# Antibody recognition of a DUF3240 domain protein

The target is a DUF3240 domain-containing protein from Stenotrophomonas pictorum.

Target sequence: MMPRVRLCLTFPRSLEATISDVLIAAPGLPGFTLISVEGHGGDFVNASTAERVRGRMDQRVLWMLVDQEKHQQVLALLRATVVSNLVHWWLEPVLDGGQLA

Starting antibody Fv, with heavy chain (HC) and light chain (LC) each numbered sequentially: VH: QVQLVESGGGVVQPGRSLRLSCAASGFEFKYFGMHWVRQAPGKGLEWVAVIDDEGDSTSYIESVKGRFTISRDNSKNTLYLQMNSLRVEDTAVYYCALKHPAFGPGVSNWGQGTLVTVSS VL: DVVMTQSPLSLAVTLGQPASISCRSTQSLLHSKGYSYLNWFQQRPGQSPRRLIYKASRRASGVPDRFSGSESGTDFTLKISRVEAEDVGLYYCMQGLQIPPTFGQGTKVEIK

Modelled complex:
């Protein structure tokens, strides 16, 4: 049995459309969850004017449940389209899961 | 960042052969299909061939079938085009290009191109 | 094969004025997921092509917002709202729905 992991990504709002387009359009990928969040206490070097005025960053968190081996392919697809040091990723182990029905 | 660099172009007489190479870097080459696309001087873009990520499936434009062979070596991150029985009408700049599975069977990124001139 | 027909094939534009390029496909480019697989590429003099627009209307990363794409059925349009000197070159549409991917004939944009 292949262990499942949660692939997590954080990135600025400005990259949402690009990242979503890749993940939606790529064949054979599971669905993902996208959450709008506010970043606090960070560096505002790359912030928009509105973000500088508010003092917080408009960010996104994305996660996807994948077989552990498949996460490398997902990252490769994204890296071929998105070149940014503002996209962070990590894996979280998943102990168990499934559809309720 | 995707980088594709073609080499192996030159001037050859009709009936001769050339082998083009495309060095890939900045991405994990083994997960992507690849294309060759050519552009004759003063003319438009013409697709030539495609190969899948493992090299198991290939397809060619009709005018080059039996003469050209697309291949790849994933251990060297290199795409190849073997061009045999070259004709004057094969004169073109040859680009290697990325096939990104998220964007369908089309072309997403281009190399710099290498010029092939076939003349007597 | 899907045939892509561009018009005009040559366009001379005054700096700061709009430009419009049309591309027509012989068949629908609509994918089952609801978007059209139509790309626009720019080829500046002496350079390789670069992608401007994908999915008919989405700007690729790093492309200025003066470039926009639209569609109506099998007709596609690339617009440049205010032409700049750096916009000189060839523009191609390409369908990316089927192998072989096929290109329009190209449109040469010049400053007059």
């Amino acid at each position: 049995m292949m262990p499942r992991v949660r692939l997590c990504l954080t990135f600025p709002r400005s990259l949402e459309a690009t990242i979503s387009d890749v993940l939606i359009a790529a064949p054979g990928l599971p669905g993902f969850t996208l959450i709008s969040v506010e970043g606090h206490g960070g560096d505002f070097v790359n912030a928009s004017t509105a973000e500088r005025v508010r003092g917080r960053m408009d960010q996104r968190v994305l996660w996807m449940l994948v077989d552990q081996e498949k996460h490398q392919q997902v990252l490769a697809l994204l890296r071929a389209t998105v070149v940014s040091n503002l996209v962070h990723w990590w894996l979280e182990p998943v102990l168990d899961g499934g559809q309720l029905a | 960042q995707v980088q594709l660099v073609e080499s192996g172009g030159g001037v050859v007489q009709p009936g001769r052969s050339l082998r083009l190479s495309c060095a890939a870097s900045g991405f994990e080459f083994k997960y992507f299909g690849m294309h060759w696309v050519r552009q004759a001087p003063g003319k438009g873009l013409e697709w030539v061939a495609v190969i899948d990520d493992e090299g198991d499936s290939t397809s060619y434009i009709e005018s080059v079938k039996g003469r050209f062979t697309i291949s790849r070596d994933n251990s060297k991150n290199t795409l190849y085009l073997q061009m045999n029985s070259l004709r004057v009408e094969d004169t073109a700049v040859y680009y290697c290009a990325l096939k990104h599975p998220a964007f369908g069977p089309g072309v997403s990124n281009w190399g710099q191109g290498t010029l092939v001139t076939v003349s007597s | 094969d899907v045939v892509m027909t561009q018009s005009p094939l040559s366009l001379a534009v005054t700096l700061g004025q709009p430009a419009s390029i049309s591309c027509r496909s012989t068949q629908s480019l609509l994918h089952s997921k609801g978007y059209s697989y139509l790309n626009w590429f720019q080829q500046r003099p002496g350079q390789s092509p670069r992608r401007l627009i994908y999915k008919a209307s989405r700007r690729a990363s790093g492309v200025p917002d003066r470039f926009s794409g639209s569609e109506s059925g099998t007709d596609f349009t690339l617009k440049i709202s205010r032409v700049e000197a750096e916009d000189v070159g060839l523009y191609y549409c390409m369908q990316g729905l089927q192998i072989p991917p096929t290109f329009g004939q190209g449109t040469k944009v010049e400053i007059k």

All structures here, and all judgments of whether a mutation helps, harms or preserves binding, come from computation rather than measurement.

## The heavy-chain loops and their neighbors

The first step combines HC Y31->N with HC A102->V. HC Y31, in CDR-H1, rests against target Q73 and A76, while HC A102, in CDR-H3, meets target V22, A25 and A26. The variant ranks lower, and the starting design remains the current lead. The model cannot place the variant reliably. Losing the aromatic surface or crowding the loop with a beta-branched valine could each be responsible.

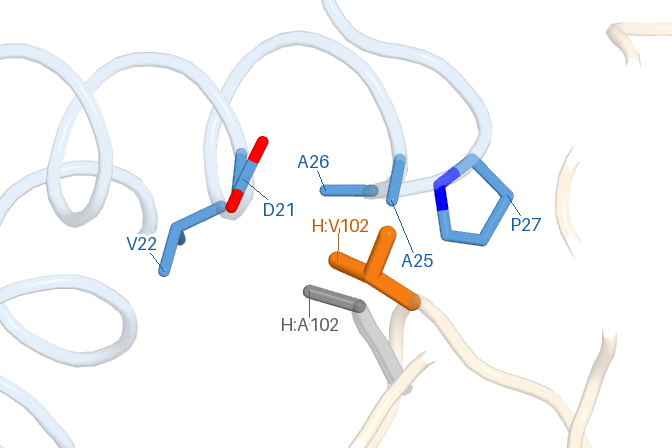
HC A102->V overlaid on the starting pose near target D21, V22, A25, A26 and P27, with the old side chain gray, the new one orange and the target blue. The close-ups each come from a single predicted structure, whose polar contacts are dashed; the text counts only contacts that most of the models share.

Step 2 changes the same alanine differently, HC A102->L, and adds LC A60->L at a CDR-L2 position with no stable target contact. The pair is predicted to improve binding and becomes the current lead. HC L102 lies against target D21 and V22, while LC L60 makes no lasting contact. HC H100 now packs against target V22 and T81, giving up its hydrogen bond to T81 and its packing on L77, and HC P101 gains target A25. Leucine's longer nonpolar reach plausibly suits this helix face, although the light-chain mutation may contribute.

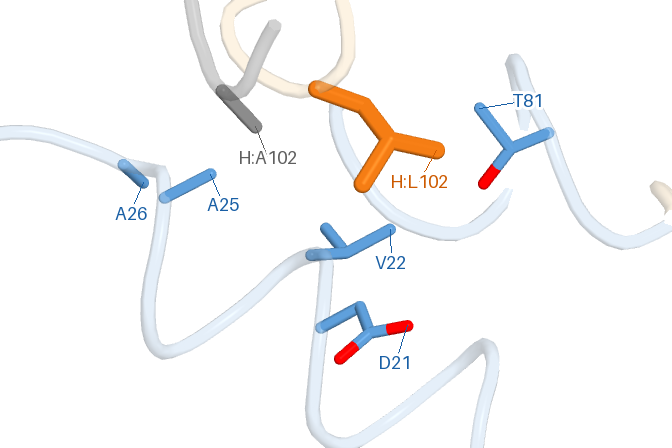
HC A102->L beside target D21, V22, A25, A26 and T81.

Step 3 brings together HC D52->I, HC L102->A and LC K33->R. HC D52 has no regular target partner, HC L102 covers target D21 and V22, and LC K33 donates a hydrogen bond to the backbone of target I24. By the model, this variant is much less likely to bind, and it is dropped. No dependable pose emerges. Returning to alanine probably surrenders leucine's packing, but burying or exposing a new isoleucine and enlarging the lysine may also matter.

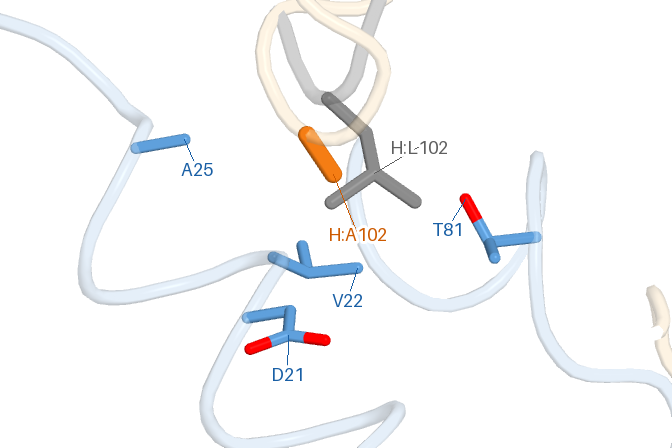
HC L102->A with target D21, V22, A25 and T81.

In step 4, HC L98->F and HC N109->M alter the two ends of CDR-H3, where both original residues only graze target A80. The design ranks lower than the current lead. Its position on the target is uncertain, so one can only suggest that the larger side chains disturb the base of the loop.

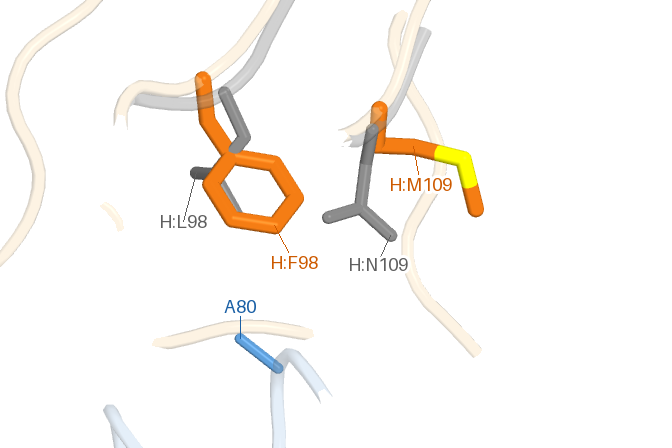
HC L98->F and HC N109->M near target A80.

Step 5 remodels CDR-H1 through HC E28->D, HC Y31->S and HC F32->Y. HC E28 brushes target Q72 and A76, HC Y31 leans on target Q72, Q73 and A76, and HC F32 covers target A76, L77 and A80. The combination is predicted to be severely damaging and is set aside. Without a trustworthy pose, the cause is conjectural: serine removes one ring from the helix, while tyrosine brings a hydroxyl toward a nonpolar patch that offers it few partners.

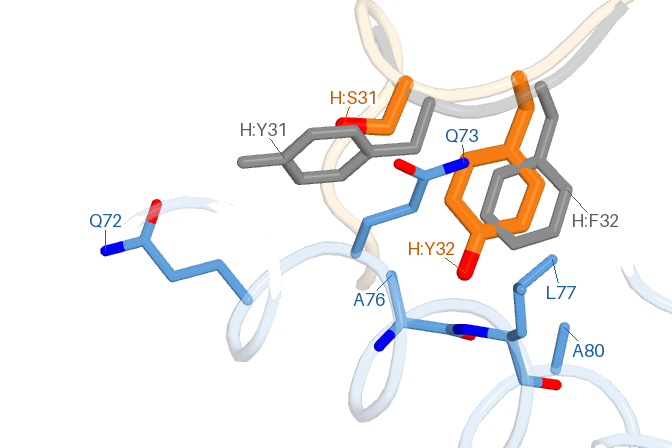
HC F32->Y and HC Y31->S overlaid on the lead's pose by target Q72, Q73, A76, L77 and A80.

## Around target D21 and the A26–P27 loop

Step 6 pairs HC P101->G with LC R58->K. The proline nestles among target A25, A26, P27 and L77, and the arginine forms a salt bridge with target D21. This design ranks far below the current lead, and its binding geometry is unresolved. Glycine loses both the packing surface and the backbone restraint of proline. Lysine keeps the positive charge but may not reproduce arginine's hydrogen-bond geometry.

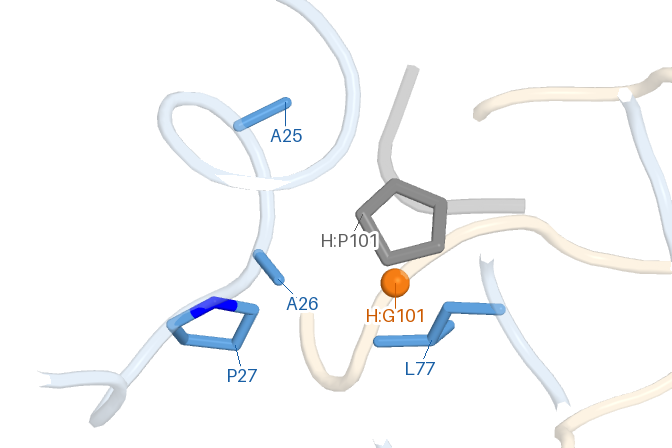
HC P101->G superimposed on the lead's pose among target A25, A26, P27 and L77.

The mutations in step 7 are HC L102->Y and LC K33->I, replacing the leucine on target D21 and V22 and the lysine bonded to the target I24 backbone. Together they are predicted to impair binding greatly, so neither is kept. The model settles on no credible arrangement. Tyrosine may be too bulky for the leucine's site, and isoleucine's side chain cannot donate a hydrogen bond.

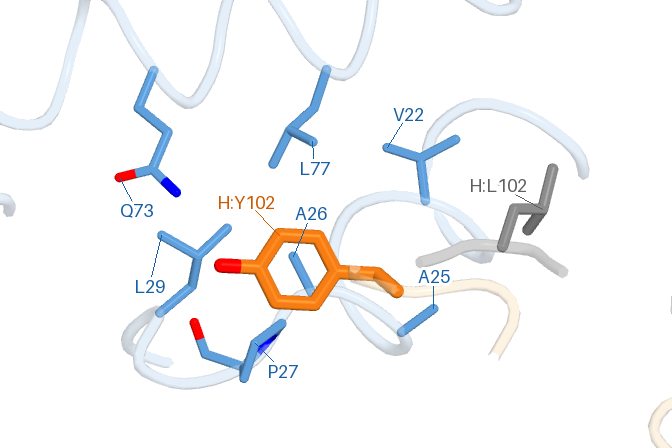
HC L102->Y overlaid on the lead's pose with target V22, A25, A26, P27, L29, Q73 and L77.

Step 8 introduces HC H100->Y and LC K55->H. HC H100 touches target V22 and T81 and hydrogen-bonds to the target L77 backbone, while LC K55 pairs with the charge of target D21. The variant is far less likely to bind, by the model, and is discarded. Its pose is indeterminate. Tyrosine would place its donor farther out than histidine does, and the shorter, mostly neutral histidine is probably a poor substitute for lysine opposite an aspartate.

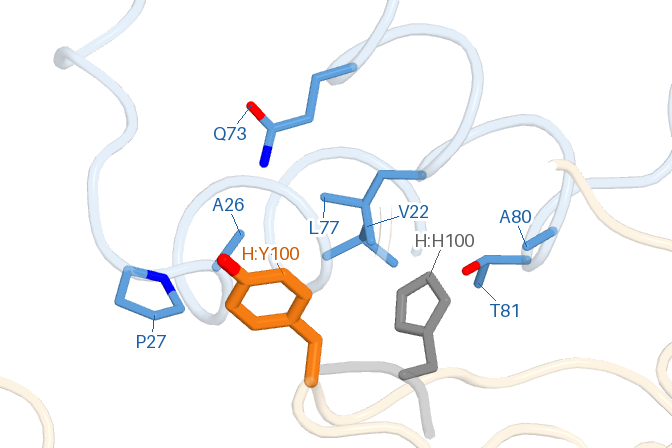
HC H100->Y with target V22, A26, P27, Q73, L77, A80 and T81.

## The rim at target A80 and the supports of the loops

Step 9 makes a single mutation, HC N109->L, at the residue that skims target A80. It ranks lower, leaving the current lead in place. No reliable complex is obtained, but here the loss belongs to one position. Leucine is close to asparagine in size, which suggests that the polar amide matters. The methionine in step 4 also lacks that group.

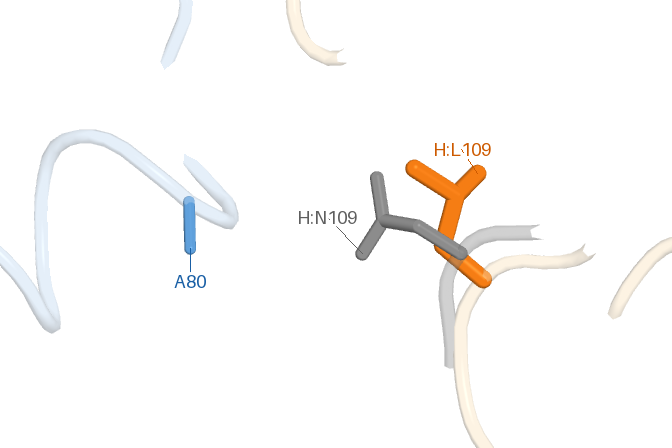
HC N109->L next to target A80.

Step 10 combines HC P101->T with LC Y37->H. The proline contacts target A25, A26, P27 and L77, whereas the CDR-L1 tyrosine has no persistent target contact. A large loss of binding is predicted, and the pair is rejected. The model again leaves the placement in doubt. As with glycine, removing the proline ring may loosen a closely fitted loop, though both proline replacements come with a second mutation.

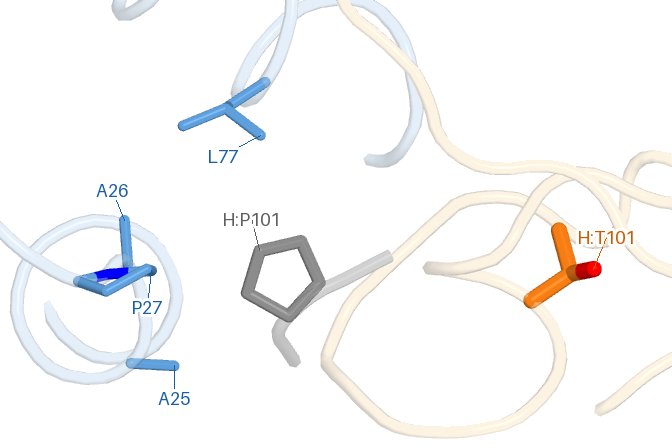
HC P101->T superimposed on the lead's pose by target A25, A26, P27 and L77.

In step 11, HC F29->I changes a CDR-H1 residue that does not steadily touch the target. The mutation is predicted to be advantageous and joins the current lead. Isoleucine makes no stable contact either, but other contacts shift. HC H100 regains packing on target L77, HC F103 meets target T81, and HC V2 moves from target A80 to R79. Meanwhile, LC R51 loses a hydrogen bond to the target A80 backbone, and LC K55 loses its salt bridge to target D21. These exchanges do not clearly explain the gain, which may come from altered packing beneath CDR-H1.

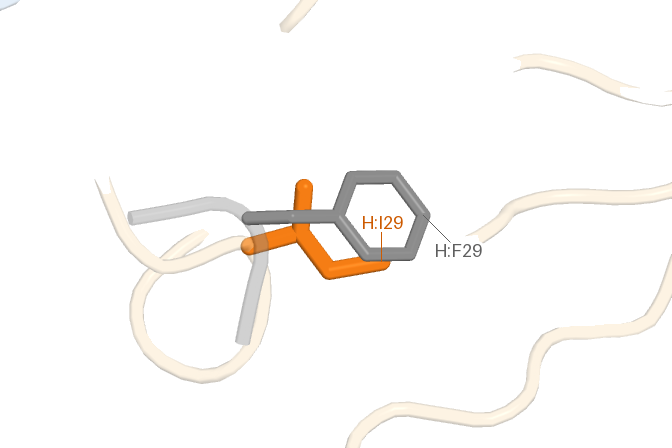
HC F29->I, with no target residue close enough to draw.

## CDR-H1 along the target Q72–A80 helix

Step 12 applies HC Y31->R, HC F32->I and LC K33->S. The two aromatic residues together cover target Q72, Q73, A76, L77 and A80, while LC K33 has no steady partner in this lead. The variant ranks much lower and is not retained. No convincing pose is found. A flexible, charged arginine and a smaller isoleucine probably cover the helix less well than two flat rings.

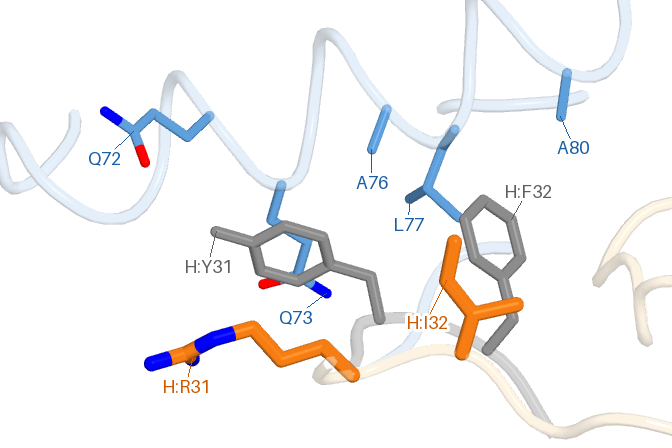
HC Y31->R and HC F32->I overlaid on the lead's pose with target Q72, Q73, A76, L77 and A80.

Step 13 tests HC F32->W with LC S61->L. The phenylalanine sits on target A76, L77 and A80, and the serine lightly touches target L15 and T18. The pair is predicted to be highly damaging, so the current lead stands. The variant cannot be positioned with assurance. Tryptophan may overfill a site suited to phenylalanine, or leucine may crowd the edge of the interface.

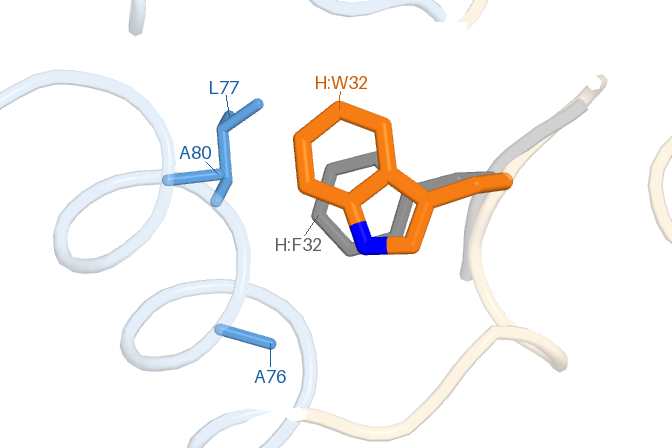
HC F32->W beside target A76, L77 and A80.

## Loop positions away from the contact surface

Step 14 comprises HC P105->V in CDR-H3, LC Y35->F in CDR-L1 and LC P101->V in CDR-L3. None of the original residues maintains contact with the target. This design is more likely to bind, by the model, and all three mutations pass into the current lead. The new side chains also lack stable contacts. However, HC L102 now reaches target T81, LC R51 recovers its hydrogen bond to the target A80 backbone, and LC K55 packs against target D21. HC V2 releases target R79, and HC F103 releases target T81. Replacing the prolines may let the loops settle differently, but no one mutation can be credited.

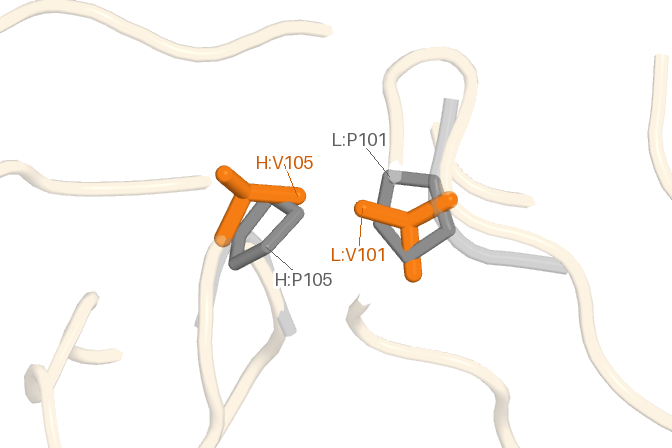
HC P105->V and LC P101->V, with no target residue within drawing range.

Step 15 turns to CDR-H2 with HC D52->N and HC S57->D, at positions that lack a regular target partner. The ranking is essentially unchanged, and the current lead is kept. Neither new residue engages the target, so moving a negative charge within this loop appears to matter little.

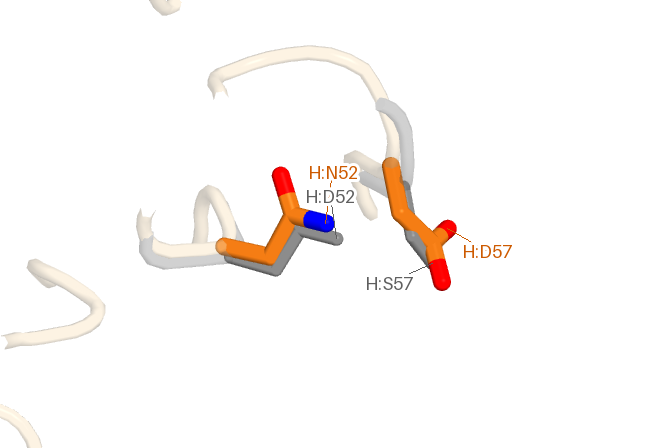
HC D52->N and HC S57->D, with no target residue near enough to show.

Step 16 repeats HC D52->N and HC S57->D and adds LC I99->L in CDR-L3, another position without sustained target contact. The set is predicted to be tolerated but brings no gain and is not adopted. All three remain without steady contacts, and leucine presumably preserves the nonpolar bulk of isoleucine.

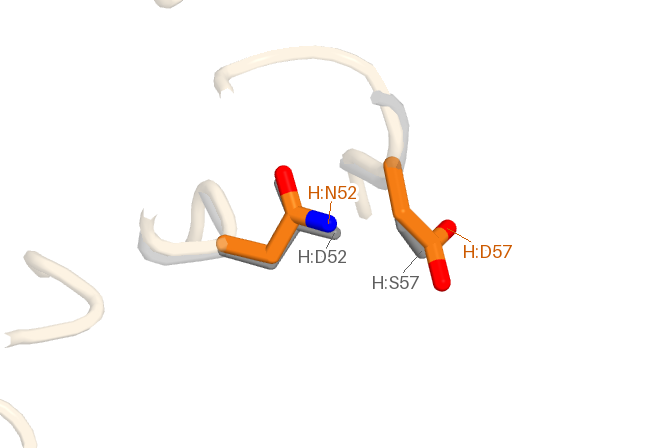
HC D52->N and HC S57->D in the variant that also carries LC I99->L, with no target residue in range.

Step 17 isolates HC S57->D, where the serine has no consistent target contact. It ranks about level with the current lead, which stays. The aspartate finds no target partner either, suggesting that this position has little say in recognition.

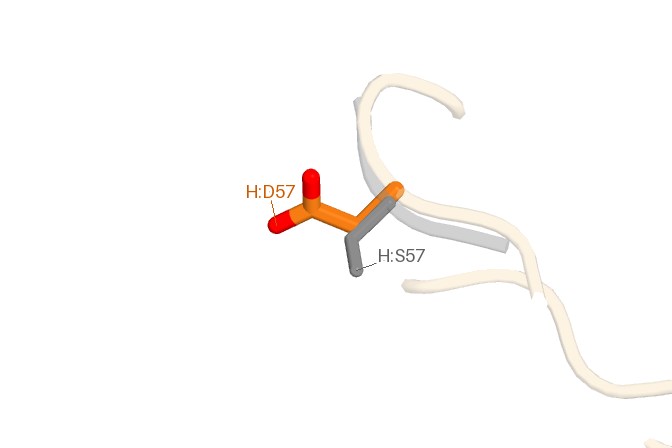
HC S57->D, with no target residue close enough to appear.

## What the target asks of a binder

The best design is the one from step 14, carrying HC F29->I, HC A102->L, HC P105->V, LC Y35->F, LC A60->L and LC P101->V. It ranks far above the starting antibody, and its interface is modelled with moderate confidence.

Final sequence: VH: QVQLVESGGGVVQPGRSLRLSCAASGFEIKYFGMHWVRQAPGKGLEWVAVIDDEGDSTSYIESVKGRFTISRDNSKNTLYLQMNSLRVEDTAVYYCALKHPLFGVGVSNWGQGTLVTVSS VL: DVVMTQSPLSLAVTLGQPASISCRSTQSLLHSKGFSYLNWFQQRPGQSPRRLIYKASRRLSGVPDRFSGSESGTDFTLKISRVEAEDVGLYYCMQGLQIPVTFGQGTKVEIK

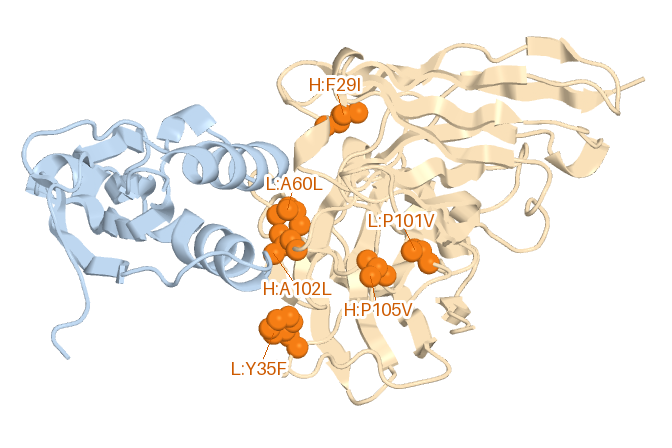
The whole final complex, with the target pale blue, the binder pale orange and the side chains that differ from the start as orange spheres.

The predictions favor close packing across two target helices and an adjoining loop. HC Y31 covers target Q72, Q73 and A76 and hydrogen-bonds to Q72, while HC F32 supplies a plain aromatic ring for target A76, L77 and A80. In CDR-H3, the favored residues are a compact hydrogen-bonding ring at HC H100 against target V22, L77 and T81, proline at HC P101 against target A25, A26, P27 and L77, and a medium-sized aliphatic side chain at HC L102 against target D21, V22 and T81.

Around this core, the model favors polar partners. Target D21 takes salt bridges from LC K55 and R58 and a hydrogen bond from LC Y54. LC K33 bonds to the target I24 backbone, and LC R51 and HC N109 bond to the target A80 backbone, which may explain the preference for asparagine over leucine there.

The predictions argue against resizing the CDR-H1 rings, replacing HC H100 or P101, making HC L102 much smaller or larger, and altering the basic residues around target D21, although this evidence comes from combined mutations. They also disfavor a nonpolar residue in place of HC N109. The tested polar exchanges in CDR-H2 offer little, whereas nonpolar substitutions just outside the contact surface, most clearly HC F29->I, can improve predicted binding without steadily touching the target.